Designing a minibinder against an Rne/Rng family ribonuclease from Electrothrix

This site asks one small protein to satisfy several kinds of chemistry. Its strands and loops present greasy side chains close to aspartates, serines and a glutamine, and covering the nonpolar surface risks stripping water from those polar neighbours without giving them new partners. The binding outcomes that follow are predictions, and the complexes behind them are computer models rather than measured structures.

The target sequence is: MHRGSKPIFNQSNIEEQIESIYQPQVQLPSGGSIVIDPTEALVAIDVNSGRTSQKGDFEKSIFLANMEAGEELARQLRLRDLGGLIVVDFIDMRSKGNIREVERQVKNAMKRDKAKVDISRISRFGLMQISRQKMGAPIEKGSYRRCEHCEGRGVVRSVETLALYYLRRIQTGVTRKKVQRVEANLPLEVGQYLLNKKRAELMELENKHQATILILPSPEMKPSENNIRFLS

The starting design, a helical binder of 74 residues, is: MSREEKVKEFEEALKYYTEKAKKGEFTEADAKRIASILEKYLAEIPELKKQFRKQIIFLFAAIQFILHGLPFLN

The binder's second helix lies against target F125, and its K49 and R53 reach the target's aspartates. Its fourth helix crosses target L85, V87, L127 and Q129, with the tail loop settling alongside. Edits always refer to the binder.

The A61E variant shows reduced predicted binding. A61, in the fourth helix, rests against target L85, and with glutamate there the model finds no reliable pose. A long, charged side chain probably suits this leucine surface poorly.

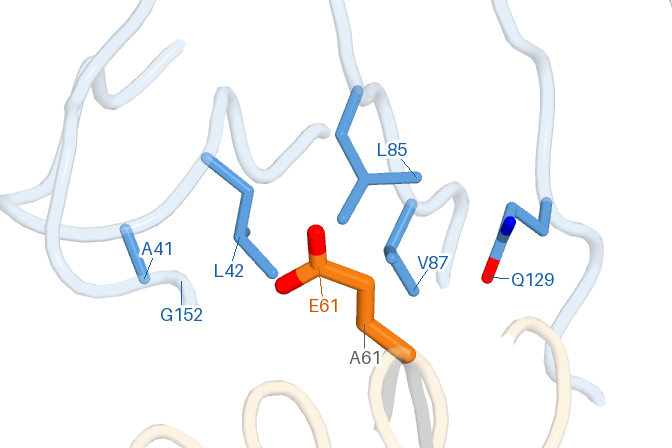
A61E laid onto the earlier pose near target L85, V87 and Q129, with the old side chain gray, the new one orange and target residues blue. Here and below, any dashes link polar atoms that lie close in one sampled model; the text counts only contacts that most of the models share.

Once L38M, I56V and L70M are in the sequence, predicted affinity is higher, and this becomes the best design so far. In the tail, M70 keeps the leucine's contact with target Q129 and adds D118. M38 eases away from target F125, while V56 only grazes target L127, as isoleucine did. The pose shifts and binder K50 pairs with target D89, but no single edit can take the credit.

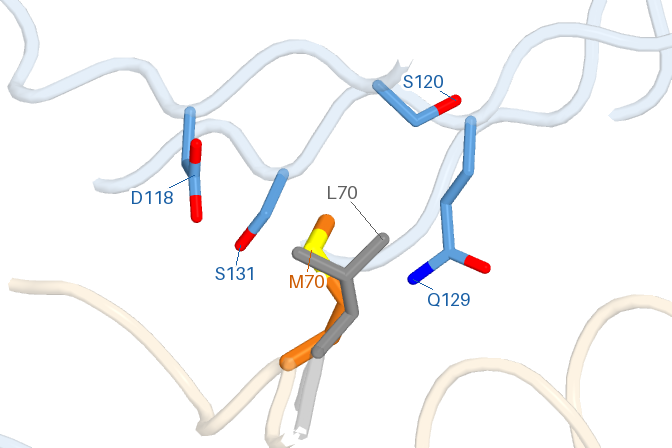
L70M with target D118, S120, Q129 and S131.

What V56E does to predicted binding is weaken it severely. This fourth-helix valine only brushes target L127, yet glutamate leaves no credible pose. The likely cost is a charge stranded beside a hydrophobic side chain.

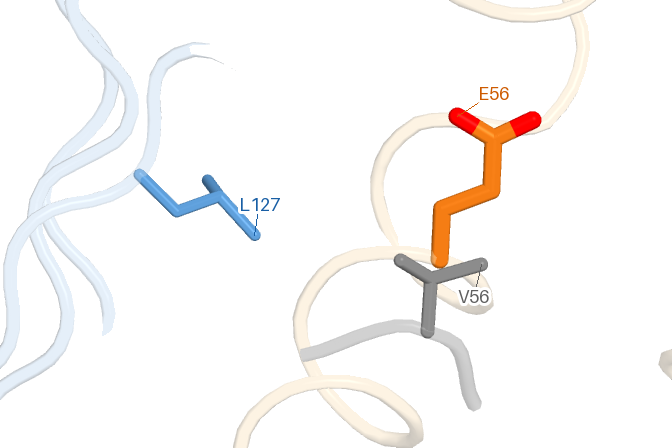
V56E with target L127.

F72I likely makes the binder looser than the best design so far. The tail's phenylalanine lies against target L85, which isoleucine hardly reaches. The shifted pose gives binder P71 a backbone hydrogen bond to target S131, apparently too little to replace the ring's packing.

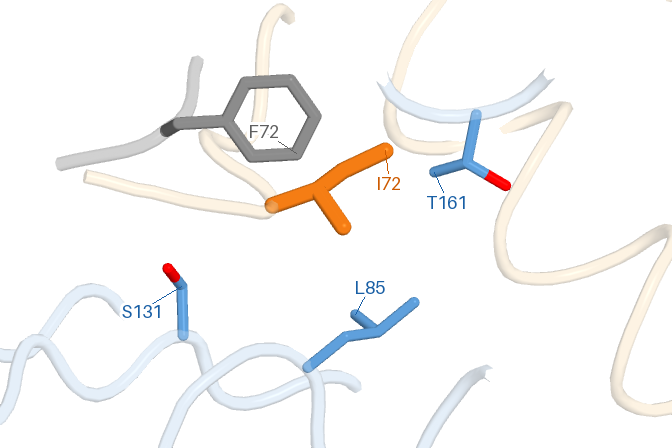
F72I with target L85, S131 and T161, the old binder laid onto the new pose.

The R53Q variant shows essentially unchanged predicted binding and is not kept. R53, in the fourth helix, forms salt bridges with target D37 and D46. Glutamine instead hydrogen bonds to D46 and D89, and as the pose moves, binder K54 takes over D37, which may offset the lost charge.

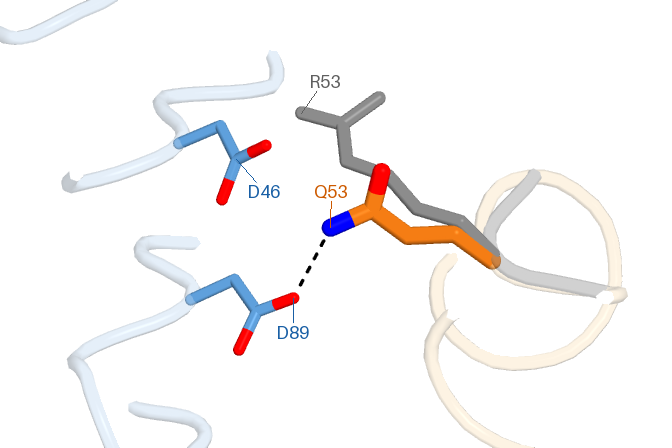
R53Q with target D46 and D89, the old binder laid onto the new pose.

With R53K in the sequence, expected affinity is about the same, so arginine stays. Lysine holds the salt bridge to target D46 in a shifted pose but gives up D37. This position seems to need a polar partner for the aspartates more than arginine itself.

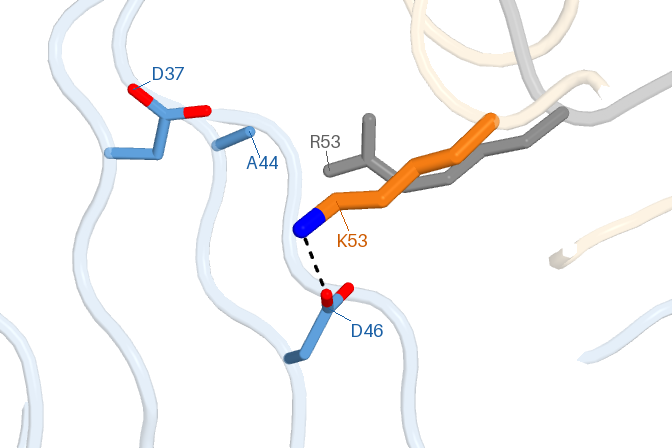
R53K with target D37, A44 and D46.

The predicted effect of L42I is to strengthen binding, and the edit is carried forward. Both leucine and isoleucine pack against target F125 from the second helix. The pose adjusts, perhaps because the differently branched side chain seats better on the ring, but the contacts do not explain the gain.

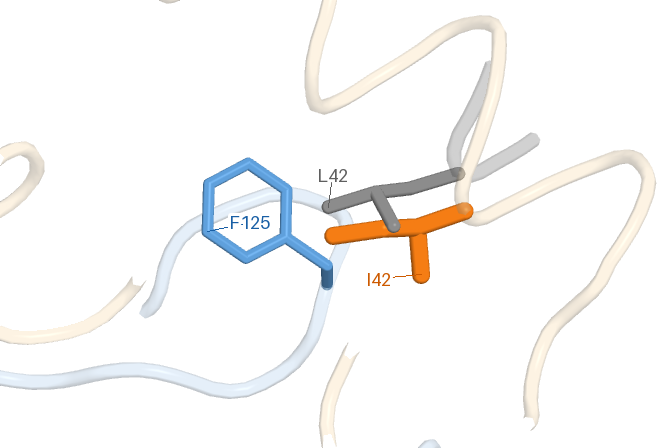
L42I with target F125.

A21E, R53Y and F60H together likely make a looser binder. E21, in the first helix, gains a salt bridge to target R157, but Y53 trades its predecessor's salt bridges for packing on target D89. In the fourth helix, H60 hydrogen bonds to target S123 while losing the phenylalanine's contacts with V87, M128 and Q129. Binder P71 also loses contacts as the pose shifts, and the blame cannot be divided among the edits.

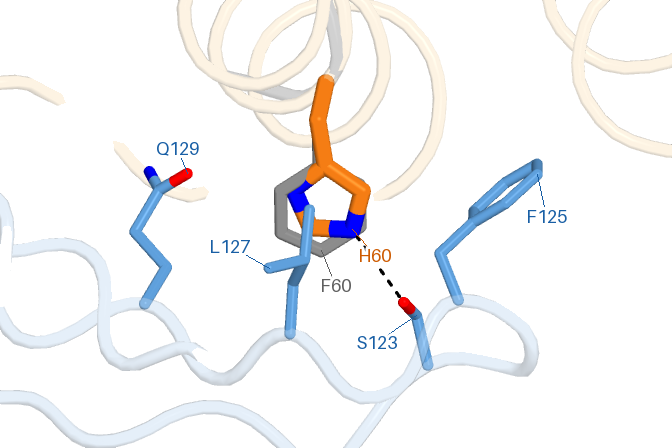
F60H with target S123, F125, L127 and Q129, the old binder laid onto the new pose.

The E39Q variant binds less well in the prediction. From the second helix, E39 lies against target R124 and F125, whereas glutamine, in a shifted pose, keeps only F125. The negative charge plausibly helps hold the arginine close, even without a defined salt bridge.

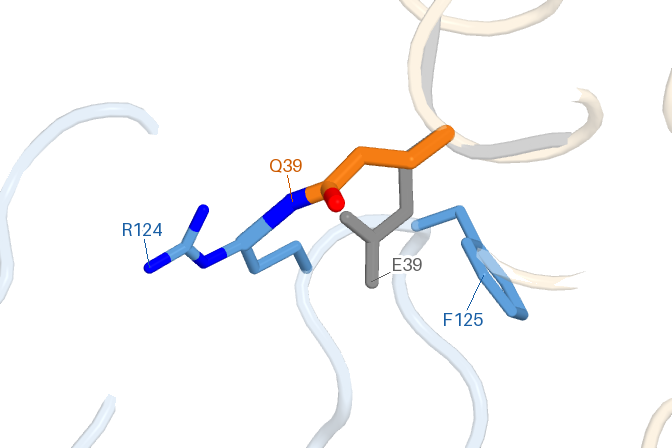
E39Q with target R124 and F125, the old binder laid onto the new pose.

Once F60Y is in place, computed affinity is lower. Tyrosine hydrogen bonds to the backbone of target L127 but loses the phenylalanine's packing on F125, M128 and Q129, and binder P71 loses its backbone hydrogen bond to Q129. Accommodating the hydroxyl seems to shift the pose and cost more than the new bond returns.

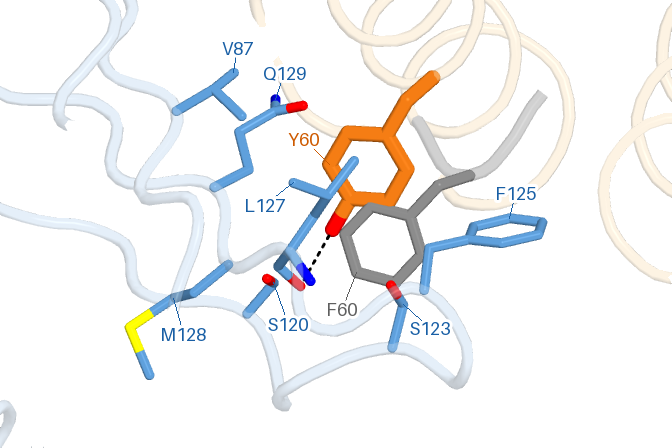
F60Y with target V87, S123, F125, L127, M128 and Q129.

What V56W does to modelled binding is weaken it drastically. Valine skims target F125 and L127, while tryptophan yields no dependable pose. Taken with V56E, this suggests a tight, nonpolar gap that accepts neither charge nor bulk.

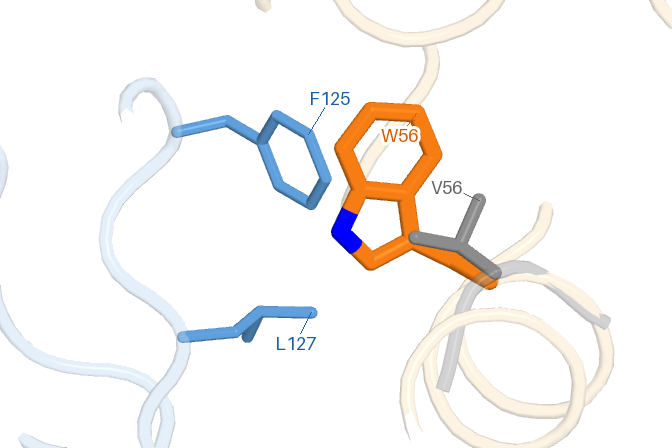
V56W laid onto the earlier pose, with target F125 and L127.

F26Y, A61G and F72W likely leave the binder looser than the best design so far. Loop residue 26 has no persistent target contact either way, and G61, like alanine, makes only glancing ones. W72 packs on target A41, leaving the phenylalanine's light contacts with L85 and Y144, and binder P71 comes off target S131 as the pose moves. A displaced tail or a glycine-softened helix could each contribute.

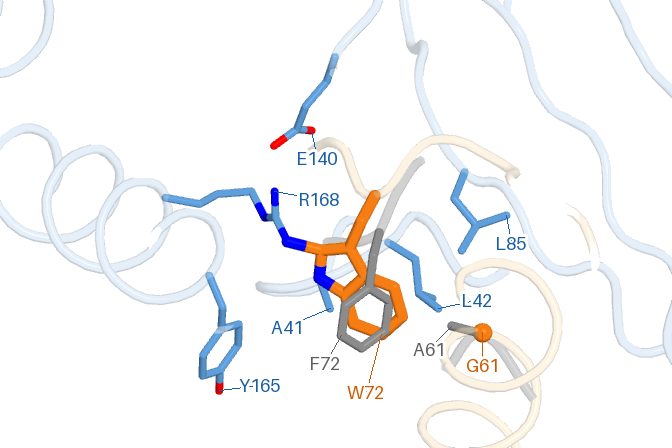
F72W and A61G with target A41, L42 and L85, the old binder laid onto the new pose.

The A61S variant shows improved predicted binding and becomes the best design so far. Alanine only grazes target L85 and Q129, whereas serine hydrogen bonds to Q129. New backbone hydrogen bonds also join binder G24 to target G154, and binder F72 to target S143 and Y144. Unlike glutamate, a small neutral hydroxyl apparently fits here and finds a partner.

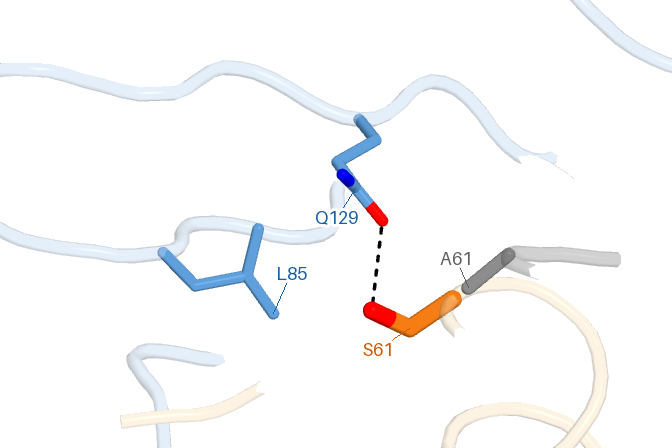
A61S with target L85 and Q129.

With L73N in the sequence, predicted affinity hardly changes, and leucine stays. Both tail residues pack on target L85. Asparagine swaps a backbone hydrogen bond to target S143 for a bond to the backbone of target A41, on which it also packs. Binder F72 loses its backbone bonds in the shifted pose, so gains and losses seem to cancel.

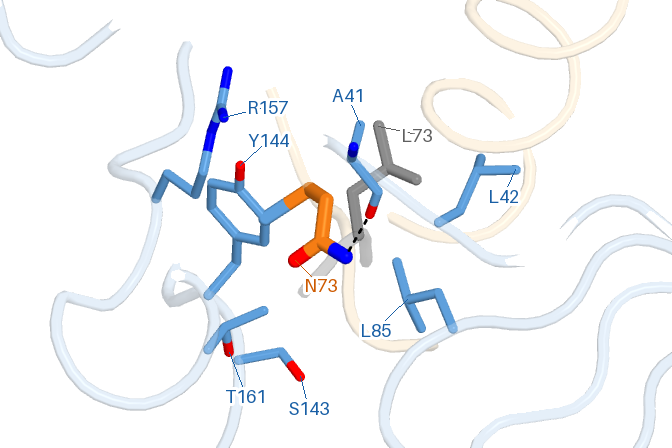
L73N with target A41, L42, L85, S143 and Y144.

The combined effect of A35L, F60E and L73F is to weaken predicted binding greatly. L35, in the second helix, packs more fully on target F125, but E60 loses target V87, M128 and Q129, and F73 leaves target L85 for Y144. The hydrogen bond from binder S61 also goes, though new salt bridges form elsewhere. A carboxylate on the hydrophobic patch is the natural suspect, but this variant does not isolate it.

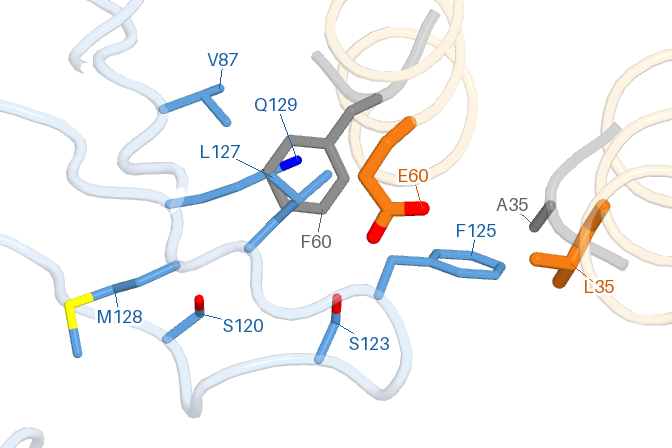
F60E and A35L with target V87, F125, L127, M128 and Q129.

A35N likely makes a tighter binder, and it is kept. Asparagine, like alanine, only brushes target F125. Far along the chain, binder L73 gains packing on target A41, but the local contacts offer no clear reason for the improvement.

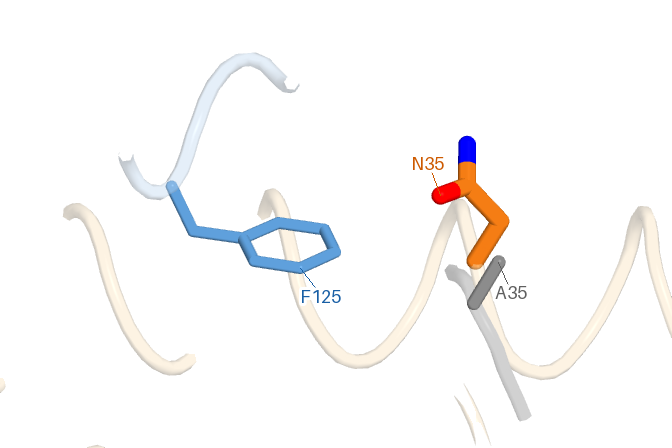
A35N with target F125.

The F72L variant shows reduced predicted binding. F72 packs on target Y144 and makes a backbone hydrogen bond with S143, while leucine keeps no lasting contact. The pose shifts, and binder P71 and L73 lose contacts too. As with F72I, an aliphatic side chain seems unable to anchor the tail as the phenyl ring does.

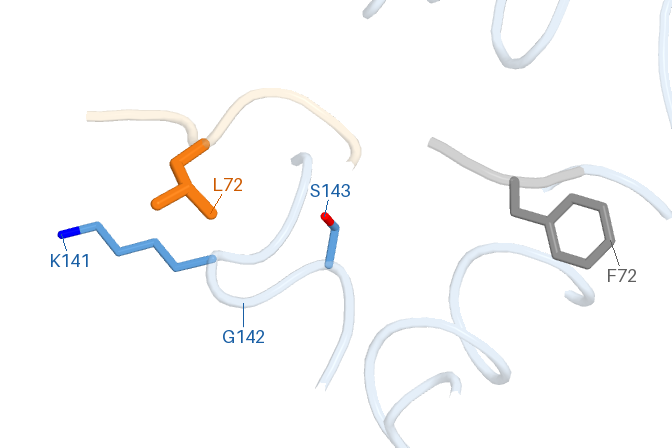
F72L with target K141, G142 and S143, the old binder laid onto the new pose.

The best design overall carries A35N, L38M, L42I, I56V, A61S and L70M. It is predicted to bind far better than the start, with a confidently modelled interface.

Its sequence is: MSREEKVKEFEEALKYYTEKAKKGEFTEADAKRINSIMEKYIAEIPELKKQFRKQVIFLFSAIQFILHGMPFLN

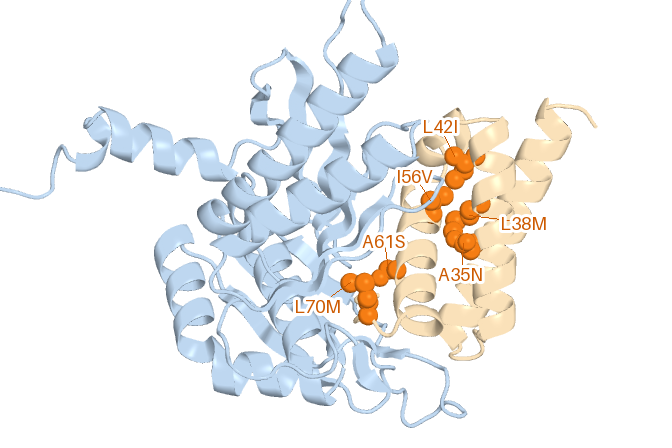
The final complex, target pale blue and binder pale orange, with side chains that differ from the start as orange spheres.

For this target, the predictions favor a hydrophobic centre with closely fitted polar partners. Binder position 60 does best as phenylalanine, spanning target V87, F125, L127, M128 and Q129, with I57 beside it on target L42 and V87. Binder M38 and I42 cover target F125, with glutamate preferred at 39 beside target R124 and asparagine at 35. Position 56 suits a modest aliphatic residue, and position 61 a serine that can bond to target Q129.

The target's aspartates are met by binder K49 and by position 53, where arginine, lysine and glutamine do about equally well. In the binder's tail, M70 and P71 lie along target Q129, position 72 favors phenylalanine against target Y144, and position 73 accepts leucine or asparagine. The predictions argue against glutamate at 56 or 61, great bulk at 56, polar replacements for F60 and aliphatic replacements for F72.